Designing a minibinder against RimM

The target was ribosome maturation factor RimM from Nitrospirota.

Target sequence: MGSGKSSRPRSPQRRRRPKRPRRAQRARSSRHHMATLDQAELVTIGRIERSFGVRGEARVRSLTDVPGRFESLGQVTIVGPAGKTLDTRVTHVRPGGPTWIMGFEAFATPEQVAEFRGAFIQVPRGDSPALPADQYYQCDLIGMVVQDEAGTVLGCLEEVVSMSGNQNFLVRQDGKEMLIPAAKQVVVAVDVVGRVMTVRLPEGFGDL

Starting binder, 73 residues: SRERLERILYENYRHLIRPLLRTGDPRKIRDYFQFMYLLGGFEPTEETKAKLRKYGVTEEEIRQMVEAWEAMQ

Here is the predicted structure of the unmutated complex.
Amino acid sequence: MGSGKSSRPRSPQRRRRPKRPRRAQRARSSRHHMATLDQAELVTIGRIERSFGVRGEARVRSLTDVPGRFESLGQVTIVGPAGKTLDTRVTHVRPGGPTWIMGFEAFATPEQVAEFRGAFIQVPRGDSPALPADQYYQCDLIGMVVQDEAGTVLGCLEEVVSMSGNQNFLVRQDGKEMLIPAAKQVVVAVDVVGRVMTVRLPEGFGDL
Amino acid sequence: SRERLERILYENYRHLIRPLLRTGDPRKIRDYFQFMYLLGGFEPTEETKAKLRKYGVTEEEIRQMVEAWEAMQ
Repeated sequence: MGSGKSSRPRSPQRRRRPKRPRRAQRARSSRHHMATLDQAELVTIGRIERSFGVRGEARVRSLTDVPGRFESLGQVTIVGPAGKTLDTRVTHVRPGGPTWIMGFEAFATPEQVAEFRGAFIQVPRGDSPALPADQYYQCDLIGMVVQDEAGTVLGCLEEVVSMSGNQNFLVRQDGKEMLIPAAKQVVVAVDVVGRVMTVRLPEGFGDL
Repeated sequence: SRERLERILYENYRHLIRPLLRTGDPRKIRDYFQFMYLLGGFEPTEETKAKLRKYGVTEEEIRQMVEAWEAMQ
């Protein structure tokens, strides 16, 4: 019975796991910032493409840019067609060319994996591995006030986007938009508690 | 969308490039091109140059940008 799907409870009620993965796990929840109930939310890190071998391994395509994410996995939620969900532990992970080859406690046969073809692999937002000192998850950055080194406010960080393989911050103030590189040479300080990001811009850039 | 982001990128460059070139300051020009490189919006391909022209960057400005980019390599 898949209908017990948890229309996403509004509050991050650890008591229930959302059963509607796509809608619940999209960057849209970050866009709703606003709620910032992120410790109860699941984020998608990969997708099962097909079974591999005969012992219930799967080929998984990464949907995340977090370094070391797959090598450090423990418990995951697998969300398949029609909201079918399964909580399980990842038993092993190894590179398989363009994908990962992953084993799971819940899968012992290719047929079990096949039931979840196309399924998303999700982890709690707060269950992410610690990042090196100057790296951050997108969900922690969205909503920050972005200012230059002189303290002039440039706007609110609304999206992290990729342009030609480089990540950029889309910052908006009063209907005006600007792109700022998500790079160490530009991002001088990130105060996650204070919700302020300080950037260094070429002269004149902040006047846009 | 992708087109929207590209428009924002090129309009930001256009507003900065003319004042920057008027200064003649090599450091400011280099800082601008490093910033453009980090944005991922400038490698001097024919496609990139065509986009710059579409948003009103002149041939002289494009040539100076390419020279500065080459000096950074």

All structures and effects on binding were computed, by judging modelled interfaces, and none was measured.

Mutant 1. The binder was changed by L16F/L38V, and a large impairment of binding was predicted. In the starting design, L16 on helix 1 had rested against target loop residues G204 and F205. L38 on helix 2 had touched the target's P181, A183 and Q185 and made a backbone hydrogen bond to N166. The mutant could not be placed reliably on the target. Either the bulkier ring or the shorter valine may have spoiled the fit. The starting design remained the incumbent, the best so far.

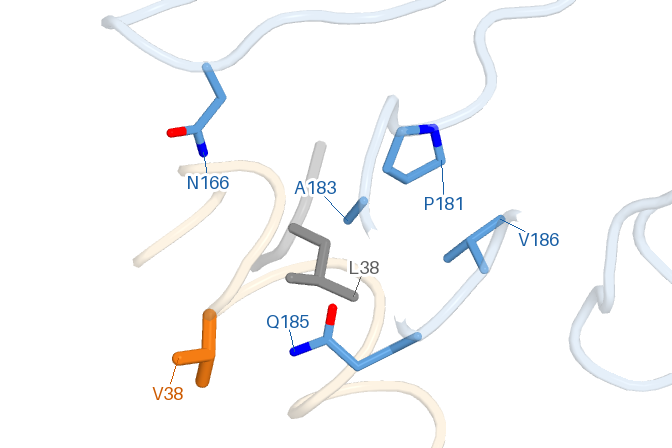
L38V laid onto the earlier design's pose near target N166, P181, A183 and Q185, with the old side chain gray, the new one orange and target residues blue. Only one of the repeated predictions is pictured each time, with dashes for its possible hydrogen bonds; some don't hold up in repeat predictions, and the text doesn't count them.

Mutant 2. The predicted outcome of N12K/F35Y/G40F was a large loss of binding. N12 had touched target L208, F35 had lain against the hydrophobic patch of target P181, V186, L201, P202 and F205, and the loop residue G40 had made a backbone hydrogen bond to target S164. No dependable binding mode emerged, and the three effects could not be separated. None was kept.

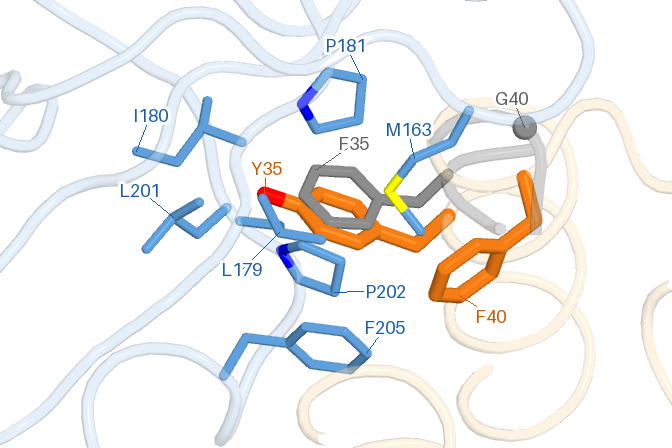
F35Y/G40F with target M163, L179, P181, L201, P202 and F205.

Mutant 3. K28V/D31G/L38I rendered the modelled binder far less sticky and was discarded. On helix 2, K28 had formed a salt bridge with target E203, D31 had only grazed target P202, and L38 had sat against target P181. The mutant's position was uncertain. Valine cannot form a salt bridge, and all three new residues favor helices less than the old ones, so both the contacts and the fold may have suffered.

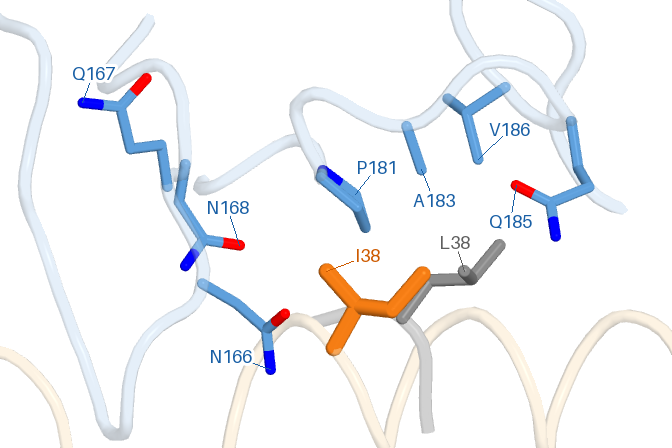
L38I with target N166, P181, A183 and Q185.

Mutant 4. F35Y alone greatly strengthened predicted binding and became the incumbent. The tyrosine covered the same target patch of P181, V186, L201, P202 and F205. Elsewhere, binder N12 gained a hydrogen bond to the backbone of target L179, H15 reached target F205 and Y32 reached target P202, while L38 lost its bond to N166. Keeping the ring while adding a hydroxyl may have seated both helices better. In hindsight, the trouble in mutant 2 probably involved N12K or G40F.

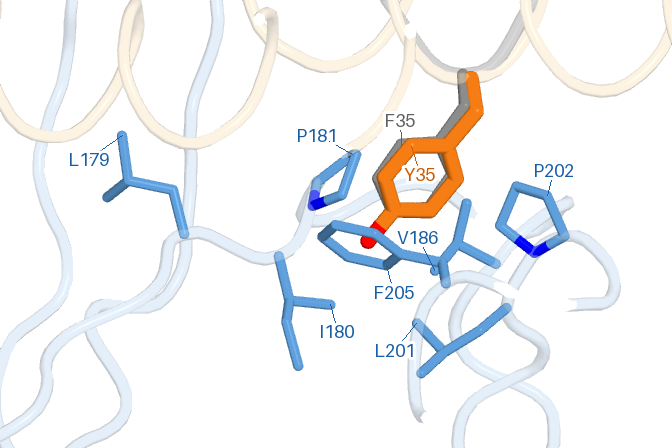
F35Y with target L179, P181, V186, L201, P202 and F205.

Mutant 5. The computed verdict on Y35M/L39K was sharply reduced binding. Y35 had covered the hydrophobic patch, and L39, at the end of helix 2, had lain on target strand residues L179 and P181, with a backbone hydrogen bond to target N168. The mutant found no credible placement and was dropped. Losing the ring and bringing a charge to a nonpolar surface were both plausible causes.

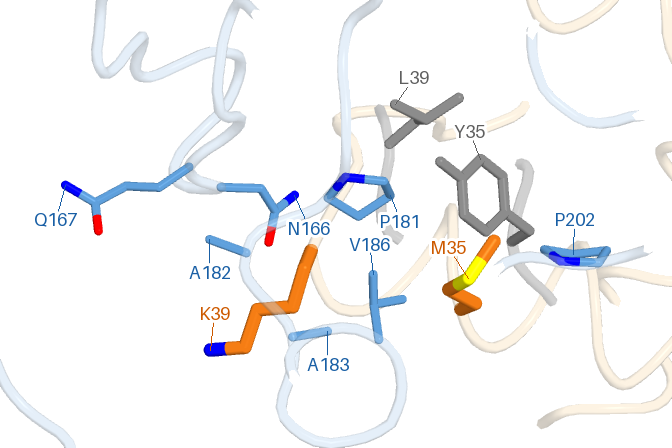
Y35M/L39K with target N166, P181, A183, V186 and P202.

Mutant 6. The binder was changed by L5M/L39G, and predicted binding was severely impaired. L5 on helix 1 had contacted target strand residues V161 and M163. Methionine kept that position nonpolar, but glycine at 39 left no side chain to cover target L179 and P181. That was the likelier reason the complex could not be modelled with confidence, though it was not tested alone. The incumbent stood.

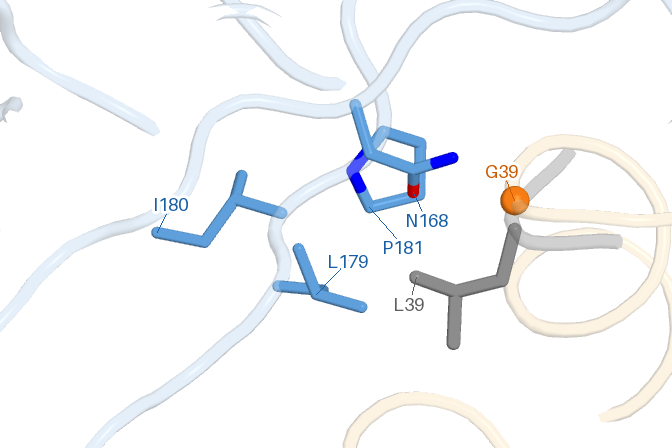
L39G with target N168, L179, I180 and P181.

Mutant 7. The outcome of I8Y/L39A was a steep loss of computed binding. I8 had fitted against the target strand at E177, M178 and L179, beside the surface covered by L39. No reliable complex was obtained. Tyrosine may have crowded the strand, or alanine may have left a gap next to it. Neither was retained.

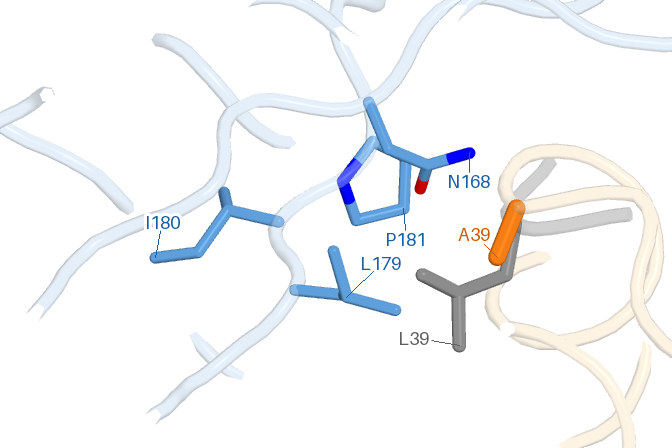
L39A with target N168, L179, I180 and P181.

Mutant 8. K28S left the binder much less sticky in the prediction and was rejected. K28 had lain along target E203 and paired with its charge, whereas the mutant had no well-defined position on the target. Serine is short and neutral, so this single replacement suggested a need for a long, positive side chain there.

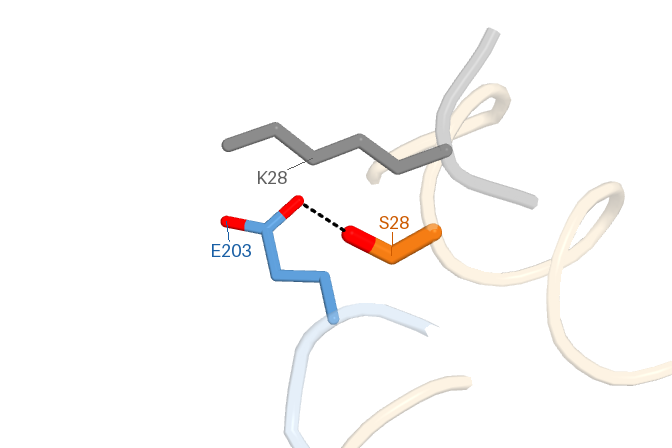
K28S with target E203.

Mutant 9. K28R/Y32F greatly weakened predicted binding. R28 preserved the salt bridge to target E203. Y32 on helix 2 had touched target P202 and hydrogen-bonded to the backbone of E203, but F32, lacking the hydroxyl, did neither and lay against target F205. Helix 1 gained contacts with target E159 and L208, yet L9 and N12 lost hold of target L179, and H15 of F205. The missing hydroxyl may have unsettled the interface, although arginine could also have contributed. The incumbent stayed.

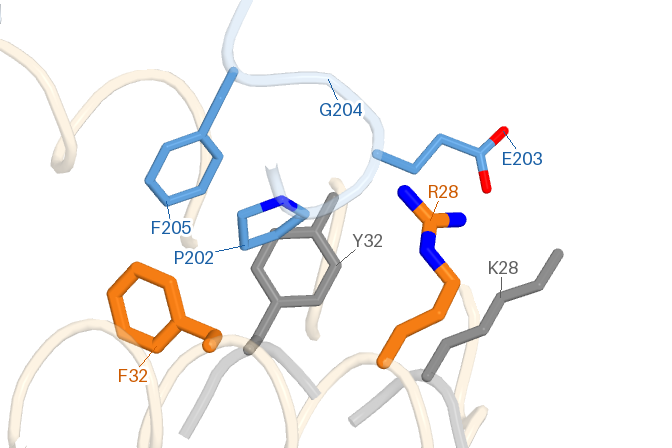
K28R/Y32F with target P202, E203, G204 and F205.

Mutant 10. The predicted verdict on L39I/G40L was much reduced binding, and the pair was set aside. L39 had covered target L179 and P181, while G40 had only brushed target N166. The mutant could not be positioned with confidence. Isoleucine preserved size and nonpolar character, whereas leucine at 40 added bulk and restricted a loop backbone, which made G40L a plausible but unproven cause.

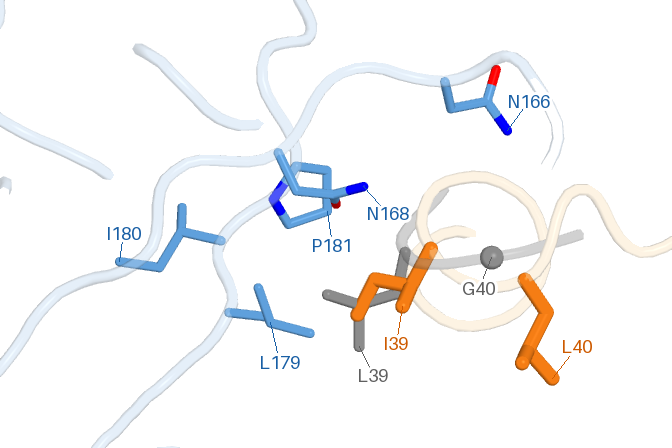
L39I/G40L with target N166, N168, L179 and P181.

Mutant 11. Helix 1 was changed by L5F/H15L/L16Y, and a large impairment followed in the model. F5 kept target V161 and M163 and added L179, and Y16 kept F205 and added G206. However, L15 only grazed target L208, where histidine had contacted both F205 and L208. Binder R4 gained a salt bridge to target E159, but K28 lost its bridge to E203 and I8 left M178. The larger rings may have gained contacts at the expense of the overall fit. Nothing was carried forward.

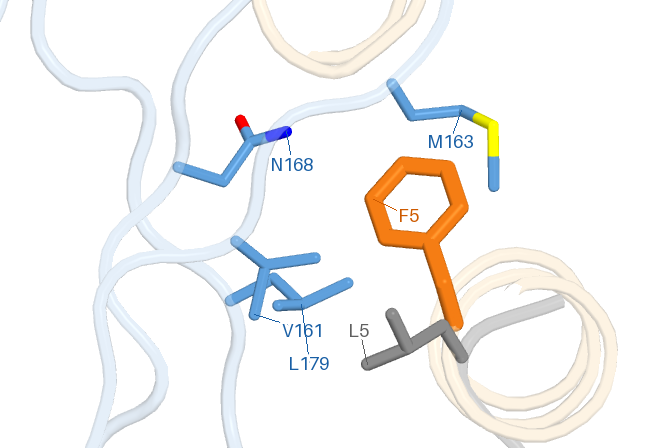
L5F with target V161, M163, N168 and L179.

Mutant 12. The modelled outcome of L9I/Y32E was a heavy loss of binding. L9 on helix 1 had rested on target M163 and L179, and Y32 had held the loop at P202 and E203. The mutant lacked a trustworthy placement and was dropped. Glutamate removed the ring and may have repelled target E203, though the change of shape at 9 could also have mattered.

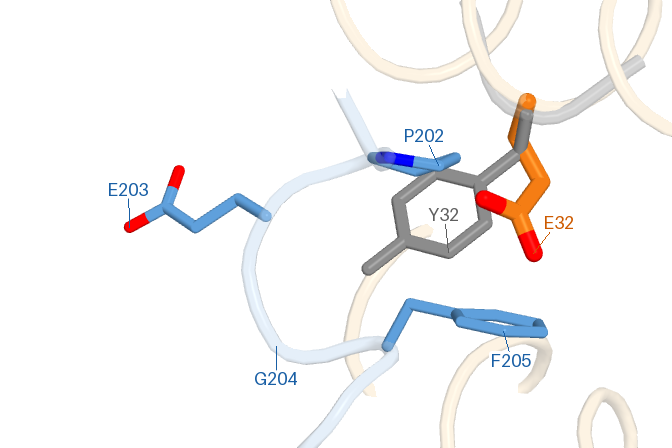
Y32E with target P202, E203, G204 and F205.

Mutant 13. Y32P/L39I made the binder far less sticky by prediction, and the incumbent held. The contacts of Y32 with the target loop and of L39 with the target strand gave way to an uncertain complex. Proline cannot donate a hydrogen bond and tends to break helices, so it was the stronger suspect.

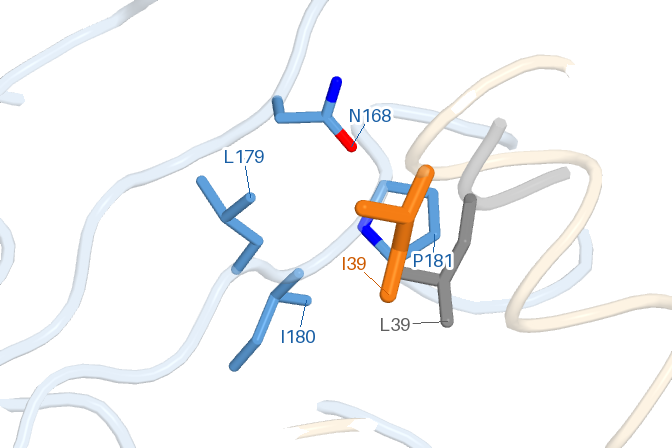
L39I with target N168, L179, I180 and P181.

Mutant 14. R4V/K28R/Y32R greatly weakened computed binding and was not kept. V4 on helix 1 made no lasting contact, forfeiting the salt bridge from R4 to target E177. R28 still paired with target E203 but no longer lay along it, and R32 reproduced the tyrosine's contacts with P202 and the E203 backbone. The lost charge pair may have mattered, but the two new arginines could not be cleared.

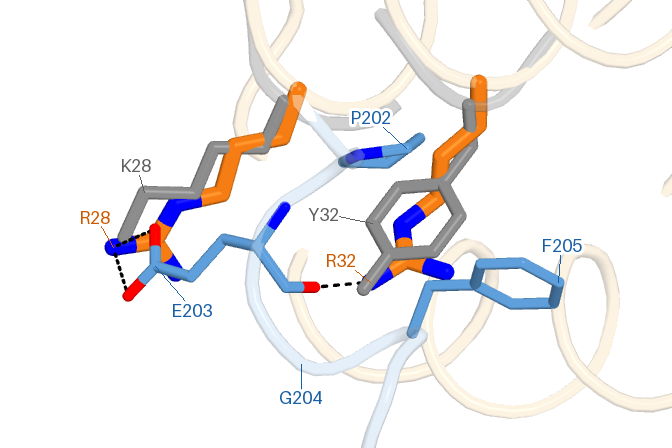
K28R/Y32R with target P202, E203, G204 and F205.

Mutant 15. The verdict on D31S was a large reduction in predicted binding, so aspartate stayed. Both side chains only skimmed target P202, and binder L38 even regained its backbone hydrogen bond to target N166. The contacts did not explain this result.

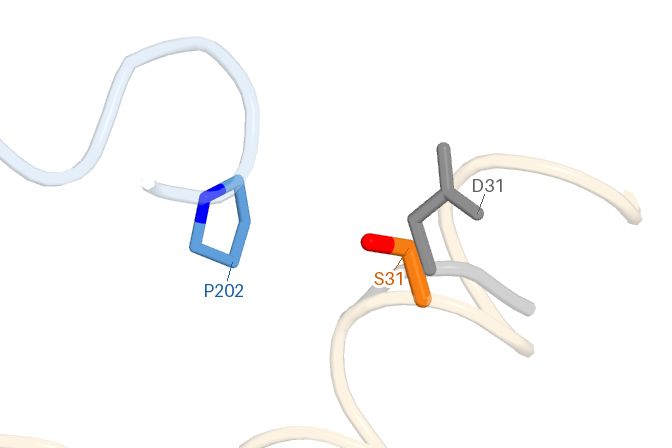
D31S with target P202.

Mutant 16. The binder was changed by P19L/Q34E/M72L, and binding was predicted to be enhanced. P19 on helix 1 had made no steady contact, whereas L19 lay against target G204 and F205. E34 gave up a faint contact with target Q185, and position 72 on helix 4 stayed off the interface. Binder R4 switched its salt bridge from target E177 to E159, N12 gained a hydrogen bond to the E177 backbone, I8 left M178, and binder E11 came near the like charge of E177. The new nonpolar contact at 19 was a plausible source of the gain, though it was not isolated. All three replacements entered the incumbent.

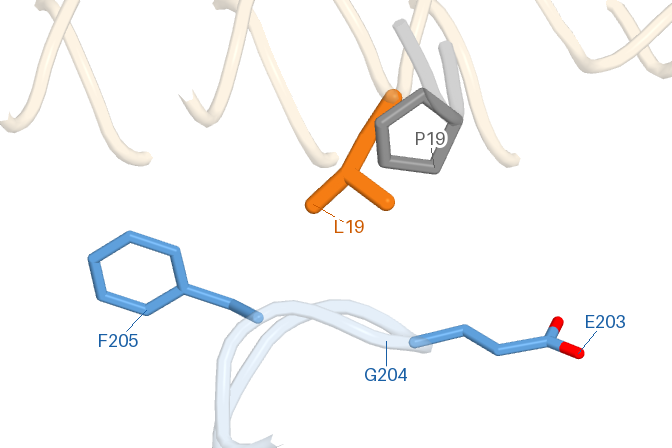
P19L with target E203, G204 and F205.

Mutant 17. The predicted outcome of E11L/L39I was a gain in binding, and both were kept. L11 on helix 1 made no steady contact but removed the negative charge near target E177. I39 retained the backbone bond to target N168 and the contacts with L179 and P181, and now also rested against N168. Binder N12 lost a contact with target F205. Relief of repulsion, a closer fit or both may have helped. Isoleucine's acceptance here suggested that G40L and Y32P had been the liabilities in mutants 10 and 13, although the background had since changed.

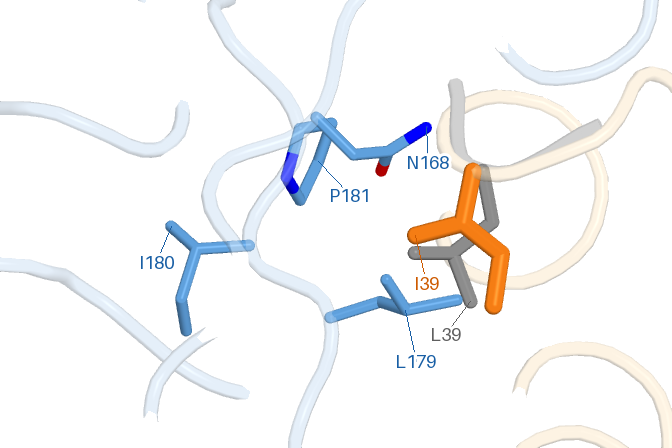
L39I with target N168, L179, I180 and P181.

Mutant 17 was the best design overall. It carried E11L/P19L/Q34E/F35Y/L39I/M72L, had a confidently modelled interface and was predicted to bind far better than the start.

Final sequence: SRERLERILYLNYRHLIRLLLRTGDPRKIRDYFEYMYLIGGFEPTEETKAKLRKYGVTEEEIRQMVEAWEALQ

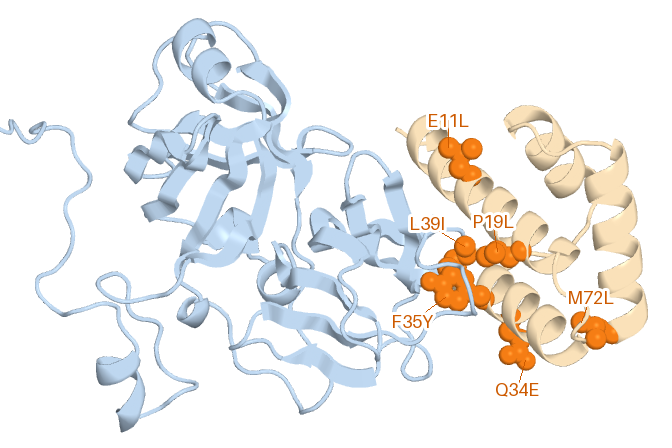
The final complex, with the target pale blue, the binder pale orange and side chains that differ from the start as orange spheres.

The predictions favored a binder that covered the target's nonpolar strands and the loop around F205. Tyrosine at binder position 35 had the clearest support: its ring lay on target P181, V186, L201, P202 and F205, and in the final model it also hydrogen-bonded to the L179 backbone. Position 39 suited leucine or isoleucine against target L179 and P181. Aliphatic L5, I8 and L9 covered target V161, M163, L170 and L179, while H15, L16 and L19 gathered around target F205.

Among polar contacts, the models favored binder K28 and Y32 at target E203, N12 bonded to the backbone of target E177 and L179, and R4 and R7 paired with target E159 and E177. The backbone of binder residues 37 to 39 bonded to target N166 and N168.

The predictions argued most directly against serine at 28 or 31. With less certainty, since these replacements came in combinations, they disfavored small or charged residues at 39, bulk at 40, valine or isoleucine at 38, loss of tyrosine at 32 and a negative charge at 11.